# Designing a minibinder for a prophage transcriptional regulatory protein

The target is a bacterial prophage transcriptional regulatory protein.

Target sequence: MKAYWDSLTKEQQGELAGKVGSTPGYLRLVFNGYKKASFVLAKKLEQYTSGAITKSDLRPDIYPKD

Starting binder: NNVEELESSAARKARIKRIITSTVKASILLVIETGGKLSKKLIFSDVRLELDGKGEEVDEDLFNRVVTRAYNRVVKRNKHVIAALQ

Here is the predicted structure of the unmutated complex.
Amino acid sequence: MKAYWDSLTKEQQGELAGKVGSTPGYLRLVFNGYKKASFVLAKKLEQYTSGAITKSDLRPDIYPKD
Amino acid sequence: NNVEELESSAARKARIKRIITSTVKASILLVIETGGKLSKKLIFSDVRLELDGKGEEVDEDLFNRVVTRAYNRVVKRNKHVIAALQ
């Protein structure tokens, strides 16, 4: 997850945060593993990353892995 | 005029209630969708995460009352589906 976030430009990070209704600072913490995403945020992140980051990656406690 | 900067306590409370209510519904449905075990504790924690991610600070008493009310309403509305999955 961290590598994906680091591959984005500052503008792309801001755009993703806006699309999911969050902030770049919060998403940085989520992608670095310091904060959990809500179920709603996890679903939106999967959608707006086109599956590059899955809801199972973000919330393995709820979404079973393969 | 800066109507948005003059948001009253009542208007802010109503906006926060709408955010909480929609989040509770969405989170419950997402748990049901995965076949996961639904609990009030799980939904309380999830709504806190969503508000934190939006940068919203909420009075604890308001949070507890609105989440509980919304949770009970959604559970009642979806009683048979939830019972079948739990």

All structures and outcomes here come from computer prediction, not from laboratory measurement.

## The surface around target F39

What happens if the binder takes S27T and D46G together? Its S27 only grazes target F39 and V40, while its D46 rests against target S38 and F39, hydrogen-bonds to the F39 backbone and forms a salt bridge with target R59.

Predicted affinity decreases sharply, and no reliable binding arrangement emerges. Glycine offers no side chain for hydrogen bonding and tends to loosen helices, so D46G is a plausible cause, although S27T may contribute.

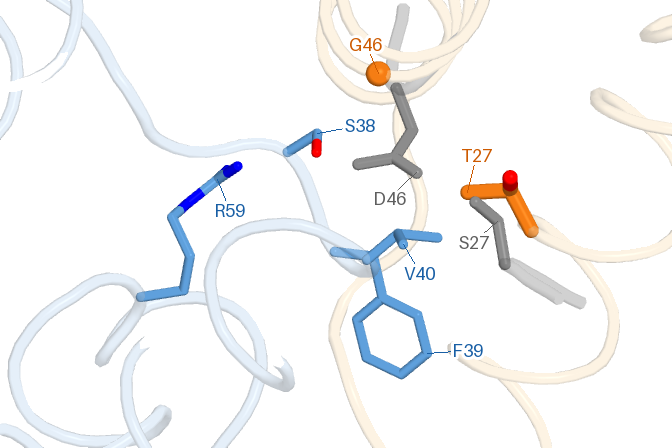
Binder swaps D46G and S27T beside target S38, F39, V40 and R59, with old side chains in gray, new ones in orange and target residues in blue. Here and below, any dashes link polar atoms that lie close in one sampled model; the discussion ignores those that don't recur across predictions.

How does the starting design respond to S27F and L30I? Both sit in binder helix 2, where S27 skims the target and L30 leans on target F39, V40 and K43.

The calculation disfavors this variant. Binder F27 reaches target F39 and I62, and binder I30 meets target F39, K43 and Y63, but binder V31 and L42 lose touch with target F39. The new side chains may be displacing useful packing.

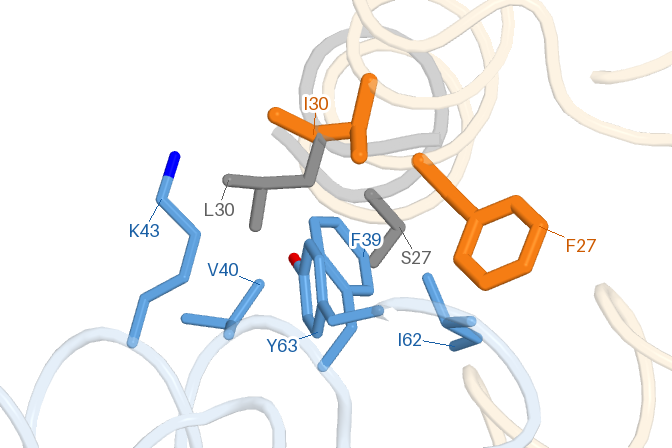
Binder swaps L30I and S27F among target F39, V40, K43, I62 and Y63.

What about A26E, on the same helix, where the binder's alanine scarcely reaches target V40?

Computed binding is essentially unchanged. Binder E26 lies against target V40 and pairs with target K43, while binder L30 loses its V40 contact. Gain and loss may cancel, and the swap is not kept.

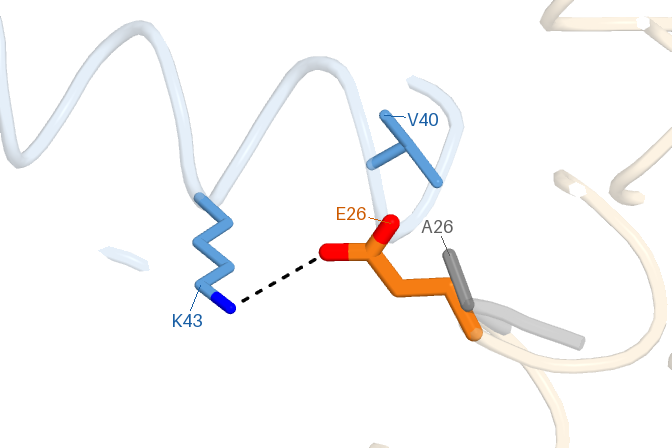
Binder swap A26E near target V40 and K43.

## Binder helix 3 and its neighbors

Does side-chain length matter in D52E? Binder D52, in helix 3, sits against target Y26 and forms a salt bridge with target K35.

Predicted affinity stays about the same. Glutamate keeps both interactions, which suggests that the flexible target lysine accommodates either acid.

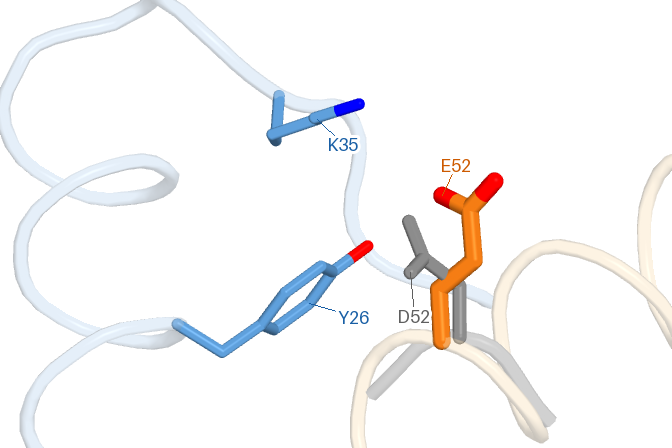
Binder swap D52E beside target Y26 and K35.

What if V31I, L42A, D46S and D52G arrive at once? Binder V31 touches target F39, and binder L42 touches target F39 and I62. Among the binder's acids, D46 engages target S38, F39 and R59, and D52 engages target Y26 and K35.

The variant is strongly disfavored by the calculation, which cannot place the binder with confidence. Trimming several helix 3 side chains may remove too much support, but no single swap can be blamed.

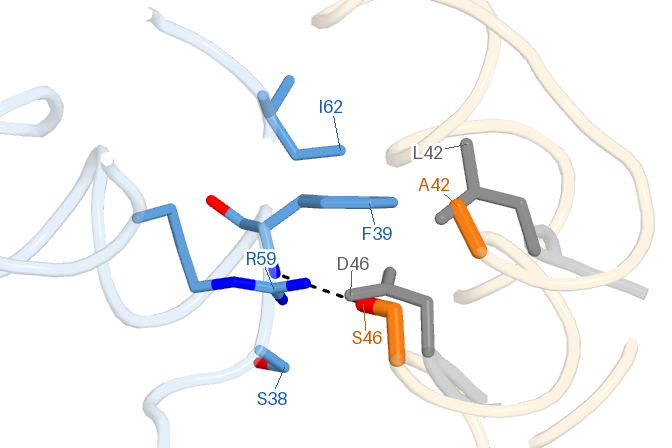
Binder swaps D46S and L42A with target S38, F39, R59 and I62.

And the pair E50D and D52S? Binder E50 hydrogen-bonds to target S38, and binder D52 has its usual target partners, Y26 and K35.

Computed binding holds roughly level. Binder D50 nestles against target S38 and keeps the hydrogen bond, while binder S52 loses the salt bridge and only brushes target Y26. That bridge seems dispensable here. The starting binder remains the best design so far.

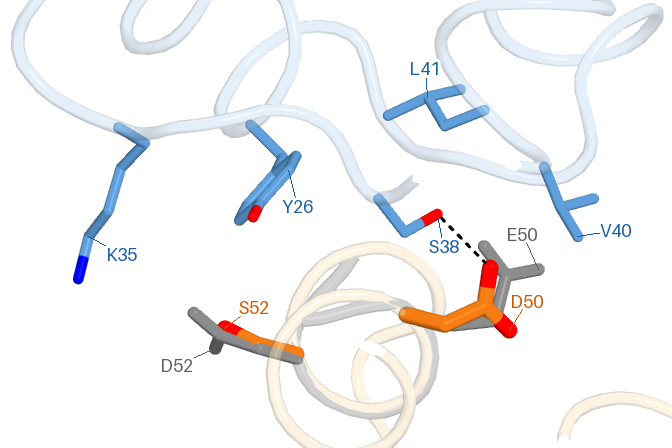
Binder swaps E50D and D52S near target Y26, K35 and S38.

## Binder helix 2, facing target Y63 and V40

What does T34A do, given that binder T34 lies against the aromatic target residue Y63?

Predicted affinity increases, making this the best design so far. Binder A34 still touches target Y63, although binder L42 parts from target I62. The contacts do not explain the gain; alanine may simply suit the helix, or a tight space, better than branched threonine.

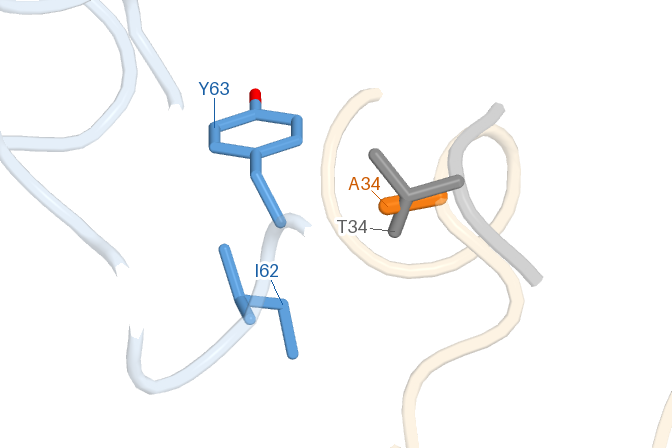
Binder swap T34A beside target I62 and Y63.

With A34 carried forward, what comes of A26M, at the binder alanine that barely reaches target V40?

The calculation shows no clear preference. Binder M26 does settle against V40, but extra hydrophobic contact here apparently adds little, and alanine stays.

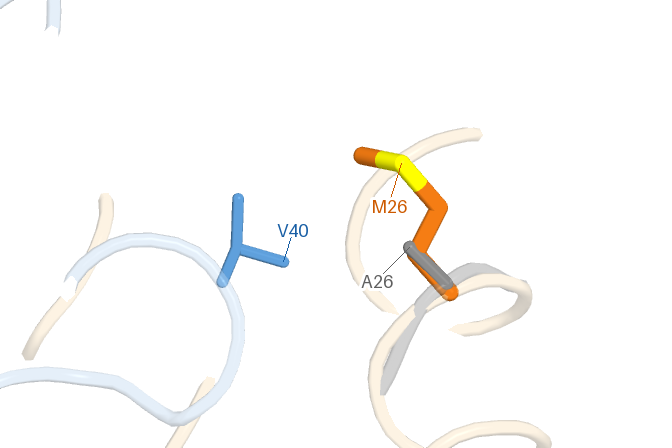
Binder swap A26M next to target V40.

## The surroundings of target S38

How do E50K and D52E fare together? In the best design so far, binder E50 hydrogen-bonds to target S38 and touches target V40, while binder D52 meets target Y26 and K35.

Computed binding goes down. Binder E52 keeps its partners, but binder K50 loses the hydrogen bond and brings a positive charge close to target K44. Since D52E alone is neutral in the starting design, the charge reversal is the likelier cause.

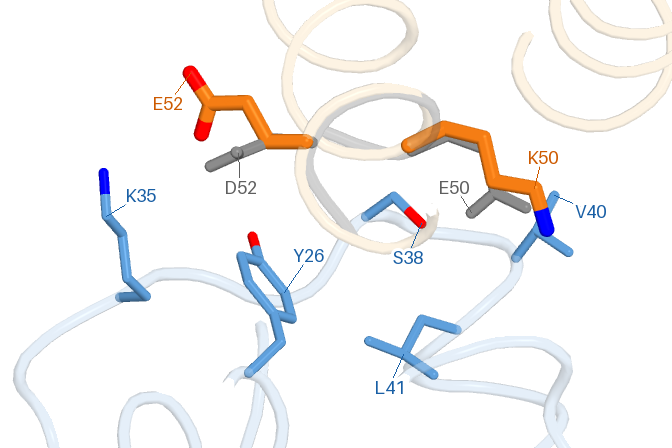
Binder swaps D52E and E50K with target Y26, K35, S38 and V40.

What if the same acids become uncharged, through E50T and D52V? Again, the first touches target S38 and V40, and the second target Y26 and K35.

This pair is predicted to weaken binding greatly. Binder T50 still bonds to target S38 but leaves V40, and binder V52 touches target Y26 without a salt bridge. The lost negative charge may matter beside the target's lysines, and both replacements branch near the backbone, which could strain helix 3.

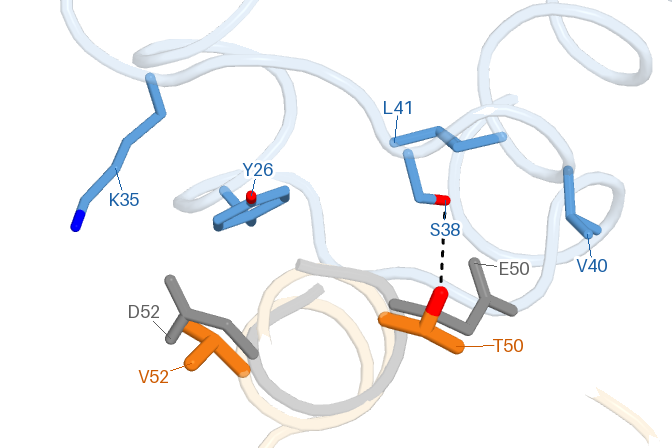
Binder swaps E50T and D52V near target Y26, K35, S38 and V40.

Where does the combination A26E, G36A, D46S and L49Q lead? Binder A26 grazes target V40, and binder G36, in a loop, grazes target I62. Binder D46 engages target S38, F39 and R59, while binder L49 lies along target K36 and S38.

The calculation favors this variant, and all four swaps join the best design so far. Binder E26 contacts target V40 and pairs with K43, binder A36 rests on target I62, and binder S46 preserves the hydrogen bond to the target F39 backbone. Binder Q49 touches target S38, makes a backbone hydrogen bond with target Y26 and bonds to target R59. Glutamine may thus take over the arginine that binder D46 gives up, though the credit cannot be divided among the swaps.

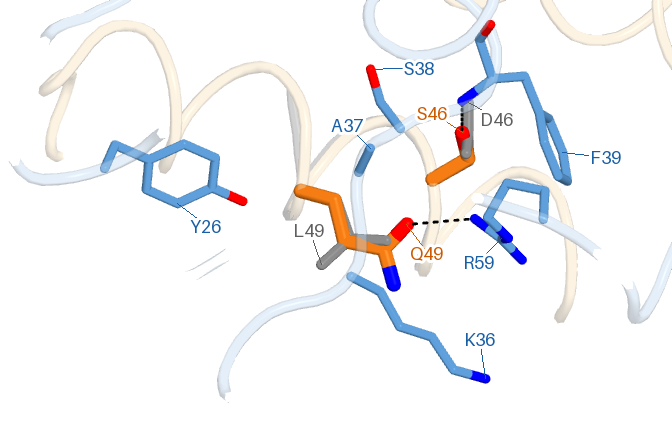
Binder swaps L49Q and D46S among target Y26, K36, S38, F39 and R59.

From this new design, what follows V31D and E50N? Binder V31 sits against target F39, and binder E50 contacts target S38 and V40.

Predicted affinity decreases steeply, and the binder docks differently. Its D31 hydrogen-bonds to target T23 and the backbone of target G25, while its N50 touches and hydrogen-bonds to target Y26. Burying a charge against phenylalanine is costly and may drive the move, but V31D is not tested alone.

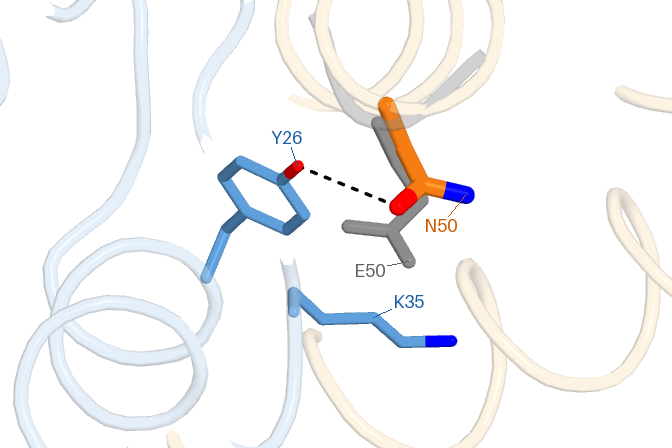
Binder swap E50N near target Y26 and K35, with the old binder overlaid on the new pose.

## The flanks of the interface

What does D52E do in the present setting, where binder D52 still contacts target Y26 and K35?

Computed binding hardly moves, so aspartate stays. Binder E52 keeps both partners and adds packing against target K35. Meanwhile, binder E26 loses its bridge to target K43 and binder Q49 its backbone bond with target Y26, perhaps offsetting that gain.

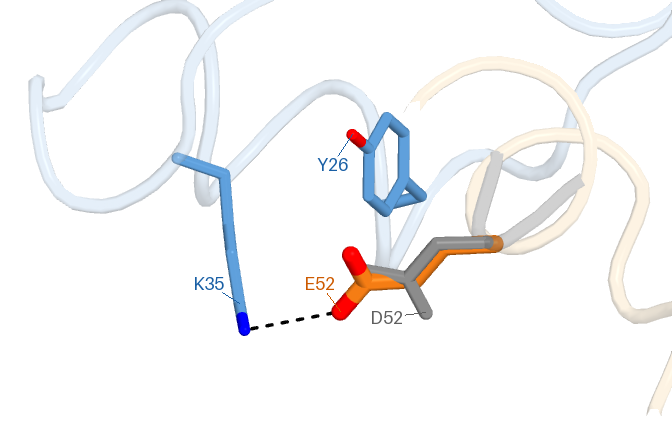
Binder swap D52E with target Y26 and K35.

How does the target receive A34L, where the binder's alanine touches target Y63?

The swap is expected to reduce affinity substantially. Binder L34 reaches target I62 as well as Y63, but the binder loses E26's bridge to target K43, L30's contact with target V40 and S46's bond to the target F39 backbone. Leucine probably wedges the surfaces apart, consistent with alanine also outperforming threonine here.

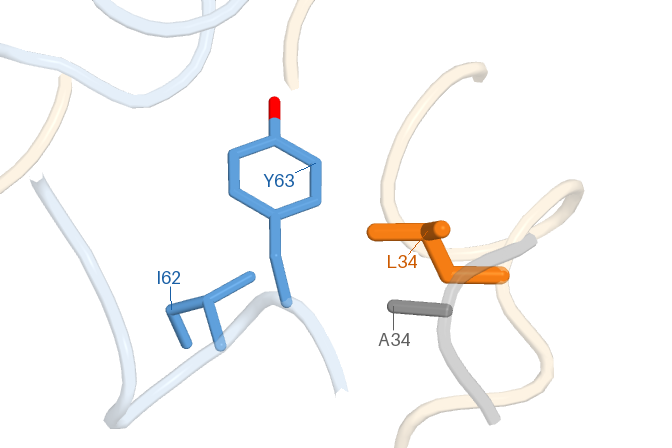
Binder swap A34L against target I62 and Y63.

What about E26S, replacing the binder glutamate that lies on target V40 and pairs with target K43?

Computed binding goes down. Binder S26 barely reaches V40 and forms no salt bridge. Yet alanine matches glutamate in the starting design, so lost contacts may be only part of the reason: serine's weaker tendency to form helices, or the changed surroundings, could also matter.

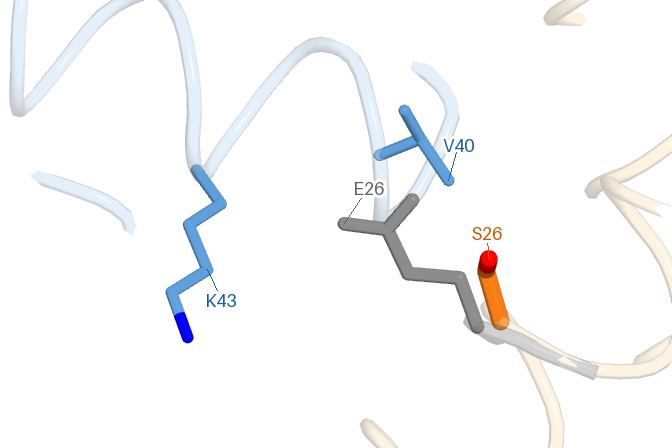
Binder swap E26S near target V40 and K43.

## Outlying positions and the contact with target Y26

What is the effect of N1S, at the binder's N-terminus, with V75T in its helix 4? Neither original residue makes steady contact with the target.

The pair is predicted to strengthen binding and enters the best design so far. Neither new residue touches the target steadily either, so the contacts offer no explanation.

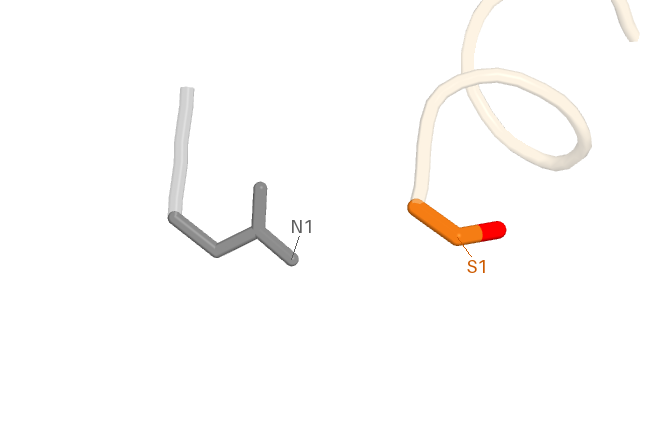
Binder swap N1S, with the old binder overlaid on the new pose and no target residue near enough to draw.

What happens when E50F and G53Y put aromatic rings on helix 3? Binder E50 contacts target S38 and V40, and binder G53 makes a backbone hydrogen bond with target S22.

The calculation heavily disfavors the variant. Binder F50 keeps target V40 but loses the S38 bond. Binder Y53 spreads over target S22, Y26 and L41 and hydrogen-bonds with Y26 and the backbone of target V20. Elsewhere, binder L42 regains target I62, and binder D52 gains a hydrogen bond to target Y26 as binder Q49 loses its own. The added contacts may fail to repay the lost bonds and charge.

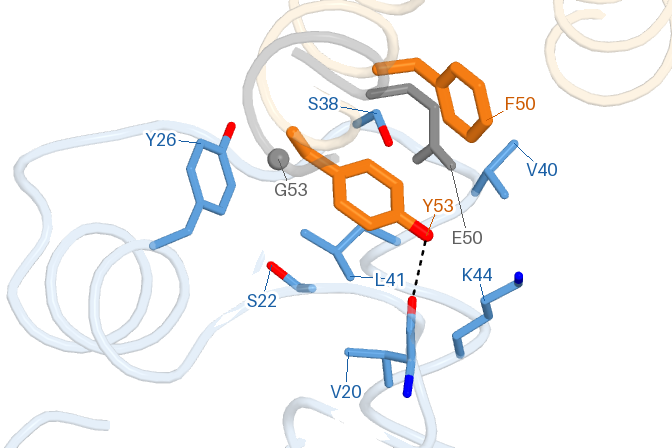
Binder swaps G53Y and E50F among target V20, S22, Y26, S38, V40 and L41.

How does D52E behave alongside D61K? Binder D52 meets target Y26 and K35, whereas binder D61, in helix 4, has no steady target partner.

Predicted affinity is little changed, and neither swap is kept. Binder E52 retains its contacts and lies along target K35, binder K61 stays free of the target, and binder Q49 loses its backbone bond with target Y26. Once more, either acid seems to serve at position 52.

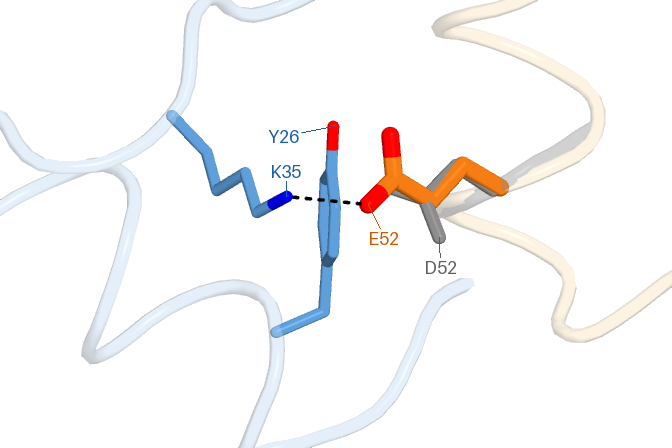
Binder swap D52E next to target Y26 and K35.

## The whole interface

The best design overall carries N1S, A26E, T34A, G36A, D46S, L49Q and V75T. Its predicted binding is far stronger than the starting binder's, and its interface is modelled with confidence.

Final binder: SNVEELESSAARKARIKRIITSTVKESILLVIEAGAKLSKKLIFSSVRQELDGKGEEVDEDLFNRVVTRAYNRVTKRNKHVIAALQ

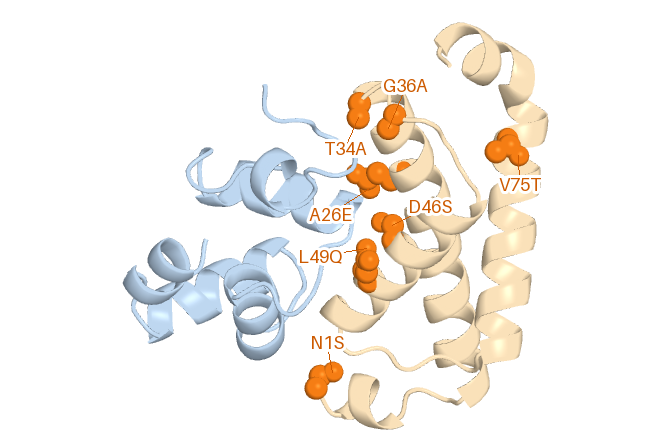
The final complex, with the target in pale blue, the binder in pale orange and side chains that differ from the start as orange spheres.

The predictions favor a hydrophobic center, with binder L30, V31 and L42 gathered around target F39. Beside it, alanines at binder positions 34 and 36 fit against target I62 and Y63, and the case for a small side chain is clearest at 34. At binder position 26, glutamate is preferred to serine, although the final model shows it touching target V40 without the K43 salt bridge.

Along helix 3, the predictions favor polar partners: binder S46 for the target F39 backbone, together with binder Q49 for target R59 and Y26, and an acid at binder position 50 for target S38. Binder position 52 accepts either acid near target K35, and binder G53 bonds through the backbone with target S22. Binder K54 remains close to the like-charged target K44, a possible but untested weakness.

The calculations argue most directly against bulk at binder position 34. From combined swaps, and so less certainly, they also discourage a charge at 31, glycine at 46, lysine at 50, threonine and valine together at 50 and 52, and paired aromatic rings at 50 and 53. Overall, they favor preserving the fit around target F39 and S38 over simply adding contacts.